Scientist: The target is wheat alpha-amylase/trypsin inhibitor CM1: TGPYCYAGMGLPINPLEGCREYVAQQTCGISISGSAVSTEPGNTPRDRCCKELYDASQHCRCEAVRYFIGRRSDPNSSVLKDLPGCPREPQRDFAKVLVTSGHCNVMTVHNAPYCLGLDI

The starting binder is a nanobody: QVQLQESGGGLVQPGGSLRLSCAASGFSIRKYGMYWVRQAPGEGREWVSVIRRKGGKTYYADSVKGRFTIARDNVKNTLYLLMDSLKSDDTAVYYCAAAIANDDTDEEEEHWGQGTQVTVSS

In silico complex, binder last:
Amino acid sequence: TGPYCYAGMGLPINPLEGCREYVAQQTCGISISGSAVSTEPGNTPRDRCCKELYDASQHCRCEAVRYFIGRRSDPNSSVLKDLPGCPREPQRDFAKVLVTSGHCNVMTVHNAPYCLGLDI
Amino acid sequence: QVQLQESGGGLVQPGGSLRLSCAASGFSIRKYGMYWVRQAPGEGREWVSVIRRKGGKTYYADSVKGRFTIARDNVKNTLYLLMDSLKSDDTAVYYCAAAIANDDTDEEEEHWGQGTQVTVSS
Repeated sequence: TGPYCYAGMGLPINPLEGCREYVAQQTCGISISGSAVSTEPGNTPRDRCCKELYDASQHCRCEAVRYFIGRRSDPNSSVLKDLPGCPREPQRDFAKVLVTSGHCNVMTVHNAPYCLGLDI
Repeated sequence: QVQLQESGGGLVQPGGSLRLSCAASGFSIRKYGMYWVRQAPGEGREWVSVIRRKGGKTYYADSVKGRFTIARDNVKNTLYLLMDSLKSDDTAVYYCAAAIANDDTDEEEEHWGQGTQVTVSS
């Protein structure tokens, strides 16, 4: 419901790409970049991920997560990727709760801090 | 065929309590995430609480945390909202909803009730 939320219209082409590092870190304890992860306030993996969610229109935040995680049966449909020692599926499960108070704490449709349609 | 029907609303004094019920027919709520949303006069809809399908973990809006309790009874196929310490700001129509998404098709299934009025007035 709400306005159209498409890549390139209401959403970037690759929504939440900046969340890949945070999700890998939180799911599997690994780093995608291989370089030192910033611990400075405002520039941690969490901060970068959550800024992308804040920047998305409130009504499109859950759709941004949906694009990010892609379809279970089509690995090419997602921004998330399998990583050595860190399969995509646990990453997808973690990403479904990025909006909640334990992570980015952003509001979505109906001013909810949760994407009910993405719940497993 | 599929229905959610809320009940238990009414007029109550500040500080009072109400229990809302949401009875489902035509489908089983155990397969759905269940939530309450409210709408005050002249306002948009505001999420109140959710109880997840898996594990039964609950979340609450800051405005109701510590005062409201969401619960589901999969055997009775009914969702509840226990509201304590009611305030005039809680006056609204309360809607029950059920949602589930299919990860493989991007299809969503969502059912809404008709709403029940809660009025908190001194």

Where is the site?

Colleague: It spans the target's C-terminal loop, His110 to Ile120, and nearby residues including Arg66, Arg71, Arg72, Arg92 and Lys96. Numbering is sequential along each chain, not an antibody scheme. All structures and outcomes here are computed predictions, untested by experiment.

Scientist: Does Arg52Glu/Lys54Trp, in CDR2, make the binder stick better?

Colleague: No, predicted binding is worse. Two positive side chains give way to an acid and a bulky aromatic. Neither this variant nor the start has a reliable pose, so contacts cannot explain the decline.

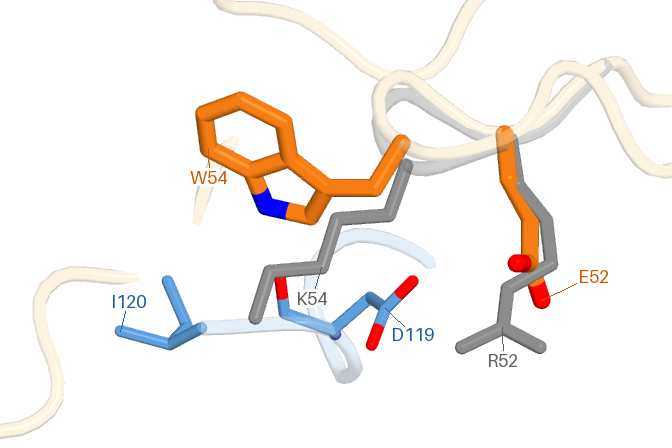
Arg52Glu/Lys54Trp near target Asp119 and Ile120, with the old binder overlaid on the new pose, old side chains gray, new ones orange and target residues blue. In every panel, a dashed line is a polar contact in that particular model; the text counts only contacts that most of the models share.

Scientist: Is Lys54Arg/Asp103Leu stronger or weaker than the start?

Colleague: Weaker, by prediction. It keeps a positive charge in CDR2 and makes a CDR3 acid hydrophobic, again without a dependable pose to interpret.

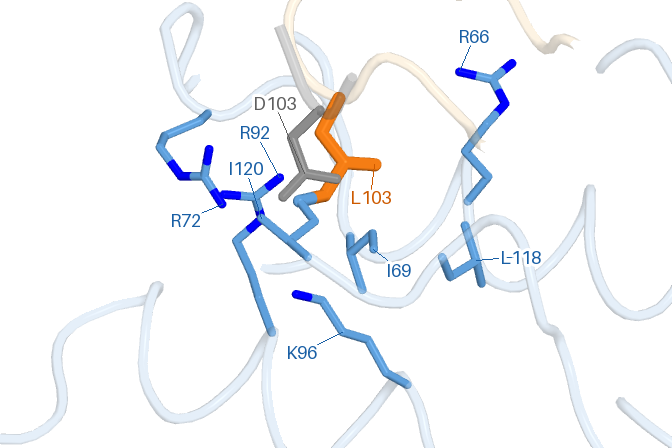
Asp103Leu with target residues including Arg72, Arg92 and Lys96.

Scientist: Would Met34Leu/Arg53Leu lose grip?

Colleague: No, its predicted grip tightens, and a credible pose appears. Leu53 in CDR2 rests against target Ile120, while Leu34 in CDR1 makes no lasting target contact. Leucine plausibly suits that hydrophobic neighbour better than arginine, though neither mutation is isolated. Both carry forward.

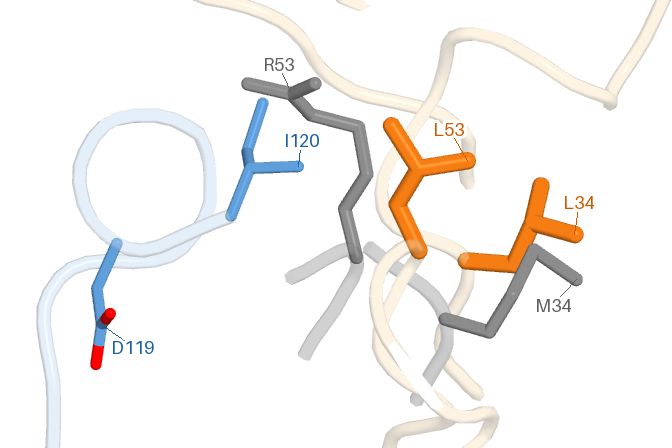
Met34Leu/Arg53Leu with target Asp119 and Ile120.

Scientist: Would skipping Ala101His/Glu108Gln, in CDR3, mean missing a better binder?

Colleague: Yes, it is predicted to bind far better, and both mutations stay. His101 keeps alanine's backbone hydrogen bond to target Gly117 and contact with Leu118, and also reaches Arg66. Binder position 108 trades a salt bridge with that arginine for hydrogen bonds to it and to the target's Leu116 backbone. Unlike glutamate, glutamine can donate hydrogen bonds as well as accept them, which may help, but the credit cannot be divided. Binder Tyr35 also gains a hydrogen bond to target Gly117, and binder Asp104 a salt bridge to target Arg72.

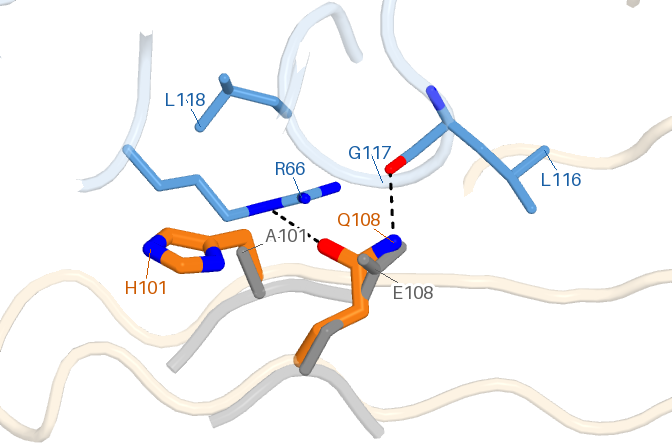
Ala101His/Glu108Gln with target Arg66, Leu116, Gly117 and Leu118.

Scientist: Does Lys54Phe improve on the best design so far?

Colleague: No, modelled binding worsens. Lys54 makes a backbone hydrogen bond with target Ile120, whereas phenylalanine finds no steady partner. Binder Leu53 also loses its backbone bond to Ile120, so the ring may unsettle CDR2 against the target's end.

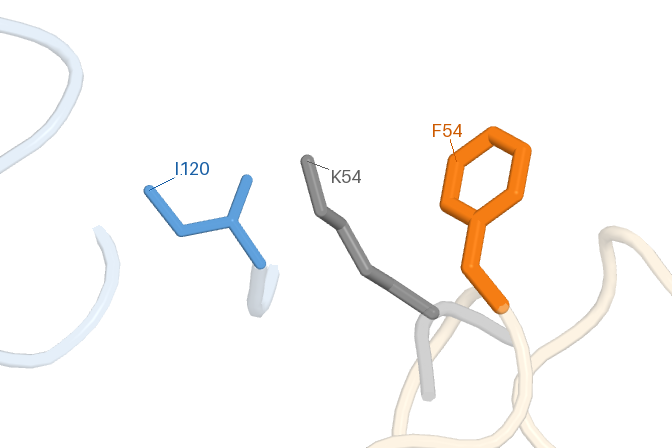
Lys54Phe with target Ile120.

Scientist: Which describes Val50Phe, stronger or weaker?

Colleague: Stronger in the prediction, so it carries forward. Valine at this CDR2 position touches target Tyr114; phenylalanine also reaches Asp119, probably filling the space better. Binder Asp103 gains a salt bridge with target Arg72 and contact with Arg92. Binder Lys54 loses its backbone bond, so that bond appears dispensable.

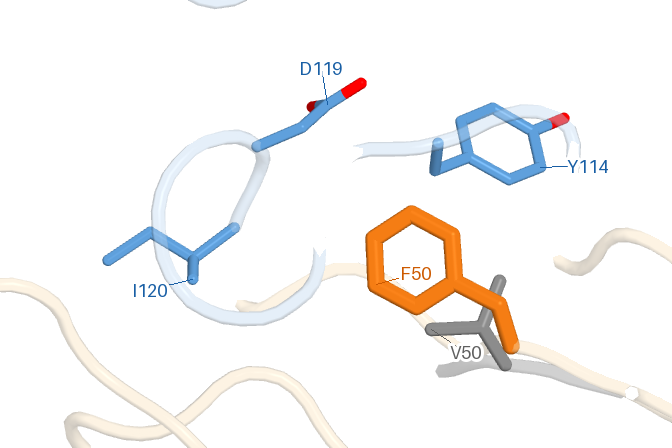
Val50Phe with target Tyr114, Asp119 and Ile120.

Scientist: Would Phe50Val/Asp106Gly loosen the hold?

Colleague: Yes, a looser hold is expected. Returning to valine gives up the contact with target Asp119, and glycine in CDR3 only grazes target Arg71, where aspartate was resting. This fits the preference for Phe50, but leaves glycine's own effect unknown.

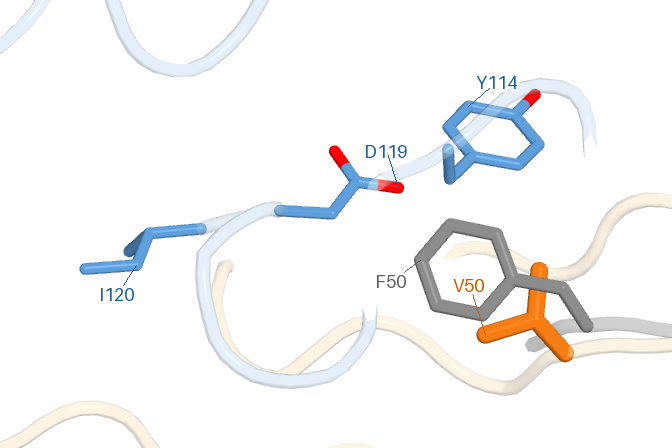
Phe50Val with target Tyr114, Asp119 and Ile120.

Scientist: If I drop Tyr35Met/Tyr59Trp, do I miss a better binder?

Colleague: No, predicted binding declines. Methionine in CDR1 still touches target Leu116 but lacks tyrosine's hydroxyl, losing hydrogen bonds to the backbone of target Gly117 and Asp119. In CDR2, Tyr59 lies against target Tyr114, while tryptophan makes no stable contact. Either loss could matter.

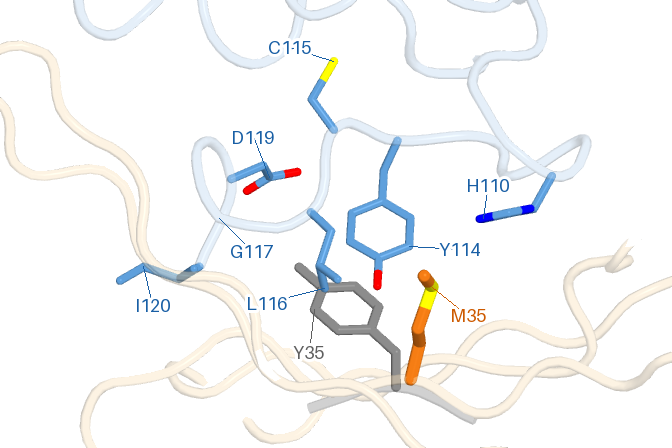
Tyr35Met with target residues including Leu116, Gly117 and Asp119.

Scientist: Does Gln108Phe help it stick?

Colleague: No, computed binding is worse. The ring lies against target Arg66 and Gly117, but cannot make glutamine's hydrogen bonds to Arg66 and the Leu116 backbone. Packing seems a poor substitute for those bonds.

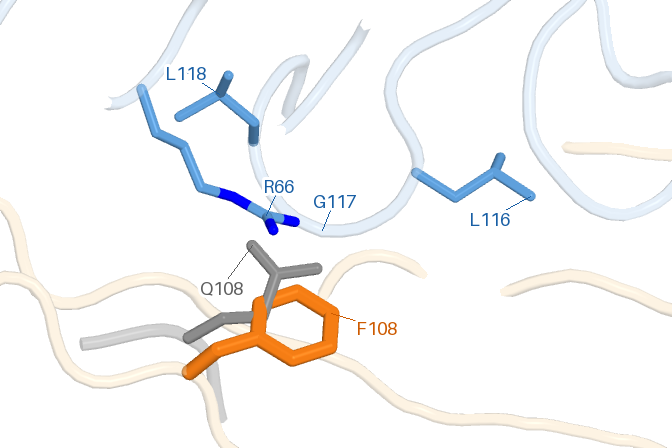
Gln108Phe with target Arg66, Leu116, Gly117 and Leu118.

Scientist: Is Asp104Tyr stronger or weaker than the best design so far?

Colleague: It is predicted to be weaker. Aspartate at this CDR3 position forms a salt bridge with target Arg72. Tyrosine merely leans on that arginine, suggesting that charge matters more than bulk.

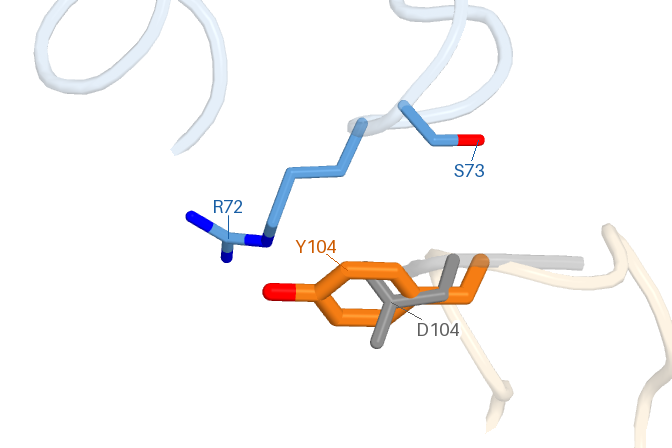
Asp104Tyr with target Arg72 and Ser73.

Scientist: Would Asp104Gln lose grip?

Colleague: Yes, its modelled grip loosens. Glutamine hydrogen-bonds to target Ser73, but the salt bridge to Arg72 is gone. A neutral polar contact apparently does not compensate.

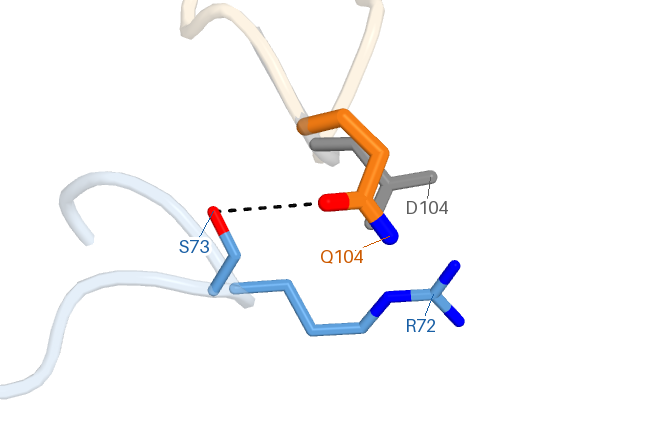
Asp104Gln with target Arg72 and Ser73.

Scientist: Would leaving out Arg52His/Gln108Tyr cost me a better binder?

Colleague: No, predicted binding is far worse, and no reliable pose remains. In the best design so far, Arg52 forms a salt bridge with target Asp119, which the shorter, mostly neutral histidine is unlikely to preserve. The hydrogen-bonding amide of binder Gln108 goes too, so neither mutation can be blamed alone.

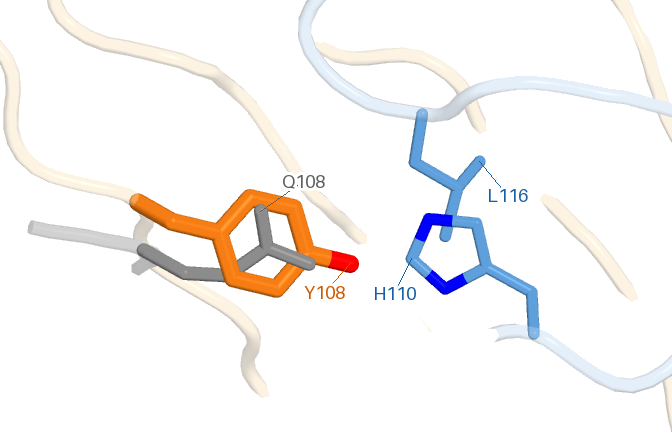
Gln108Tyr near target His110 and Leu116, with the old binder overlaid on the new pose.

Scientist: Does Asp104Asn improve binding?

Colleague: No, it is predicted to bind worse. Asparagine is nearly aspartate's size but uncharged, and only brushes target Arg71, Arg72 and Ser73. Like tyrosine and glutamine, it loses the salt bridge, which points to the negative charge as the useful feature. All three also lose binder Val37's contact with target His110, which may contribute.

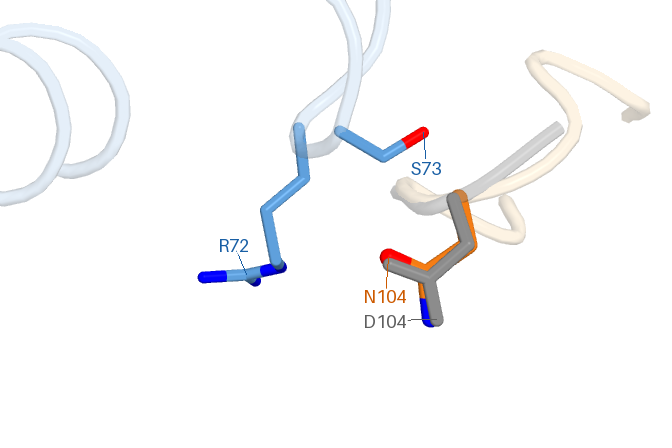
Asp104Asn with target Arg72 and Ser73.

Scientist: Is His101Ser/Gln108Glu a stronger binder or a weaker one?

Colleague: A weaker one, as modelled. Serine keeps the contacts with target Gly117 and Leu118 and adds a hydrogen bond to Lys96, but loses histidine's contact with Arg66. Glutamate has no steady partner, despite its charge. Both positions thus let go of target Arg66, a plausible reason for the decline.

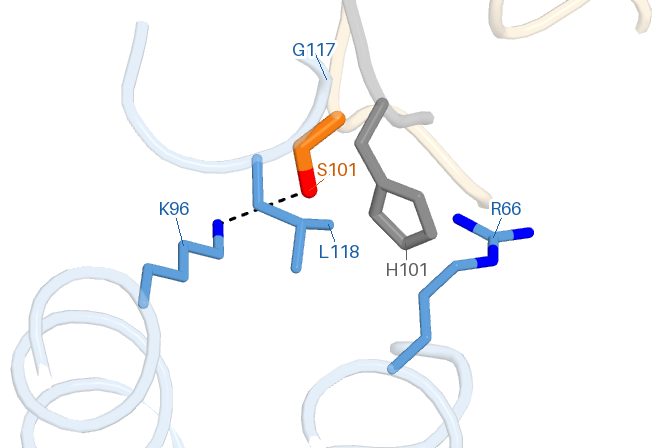
His101Ser with target Arg66, Lys96, Gly117 and Leu118.

Scientist: Would Arg52Phe weaken the grip?

Colleague: Yes, the predicted grip is far weaker, with no trustworthy pose. Phenylalanine cannot replace the salt bridge to target Asp119. As a single mutation, it suggests more directly that binder Arg52 anchors the interface.

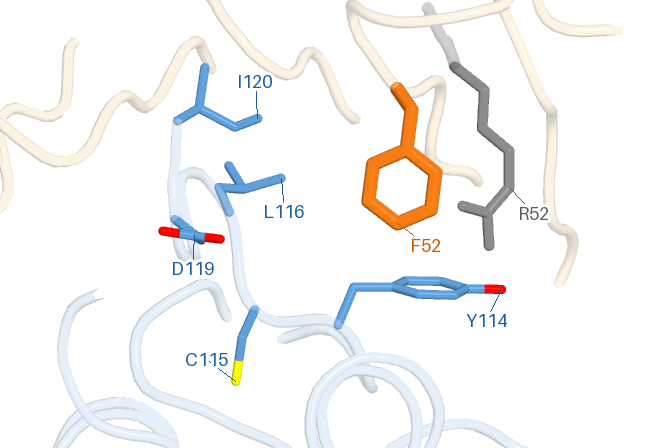
Arg52Phe with target residues including Tyr114, Asp119 and Ile120.

Scientist: Would I miss a better binder by dropping Arg52Asn/Tyr59Leu?

Colleague: No, computed binding falls steeply and the pose is again uncertain. This removes both the charge paired with target Asp119 and the ring against target Tyr114. Losing arginine may be enough, but leucine's share is unknown.

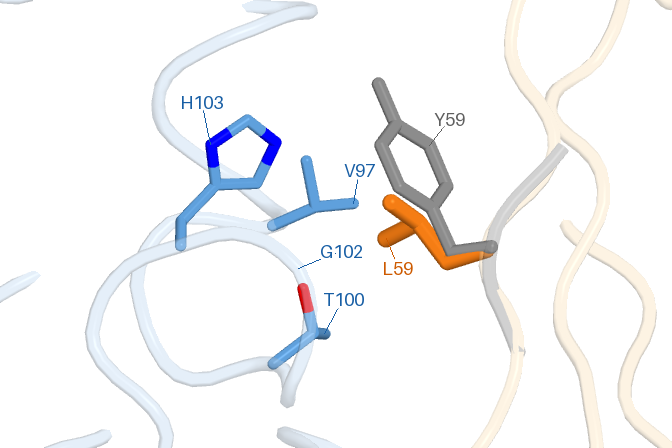
Tyr59Leu near target Val97, Thr100, Gly102 and His103, with the old binder overlaid on the new pose.

Scientist: Which design is best overall?

Colleague: Met34Leu/Val50Phe/Arg53Leu/Ala101His/Glu108Gln, predicted to bind far better than the start, with moderate confidence in its interface: QVQLQESGGGLVQPGGSLRLSCAASGFSIRKYGLYWVRQAPGEGREWVSFIRLKGGKTYYADSVKGRFTIARDNVKNTLYLLMDSLKSDDTAVYYCAAAIHNDDTDEQEEHWGQGTQVTVSS

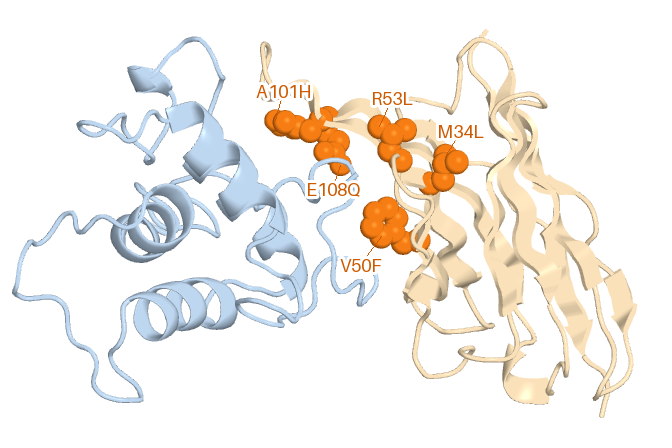
The final complex, with the target pale blue, the binder pale orange and side chains that differ from the start as orange spheres.

Scientist: What does this target want from a binder?

Colleague: The predictions favor a close fit around its C-terminal loop. That means a positive Arg52 facing target Asp119, aromatic Phe50 and Tyr59 against target Tyr114, hydrophobic Leu53 beside target Ile120, and Tyr35's hydroxyl bonded to the loop's backbone. Binder framework residues, including Val37 and Trp47, meet target His110.

Toward the target's basic residues, they favor acids in particular places: binder Asp104 pairs with target Arg72, and binder Asp103 with target Arg72, Arg92 and Lys96. Target Arg66 seems better served by the binder's His101 ring and Gln108 amide.

Single mutations support the choices at binder positions 50, 52, 104 and 108; the others rest on paired mutations or contacts alone. The predictions argue most strongly against replacing Arg52, and also against neutralizing Asp104 or putting phenylalanine at 54 or 108, where the added bulk comes with lost hydrogen bonds.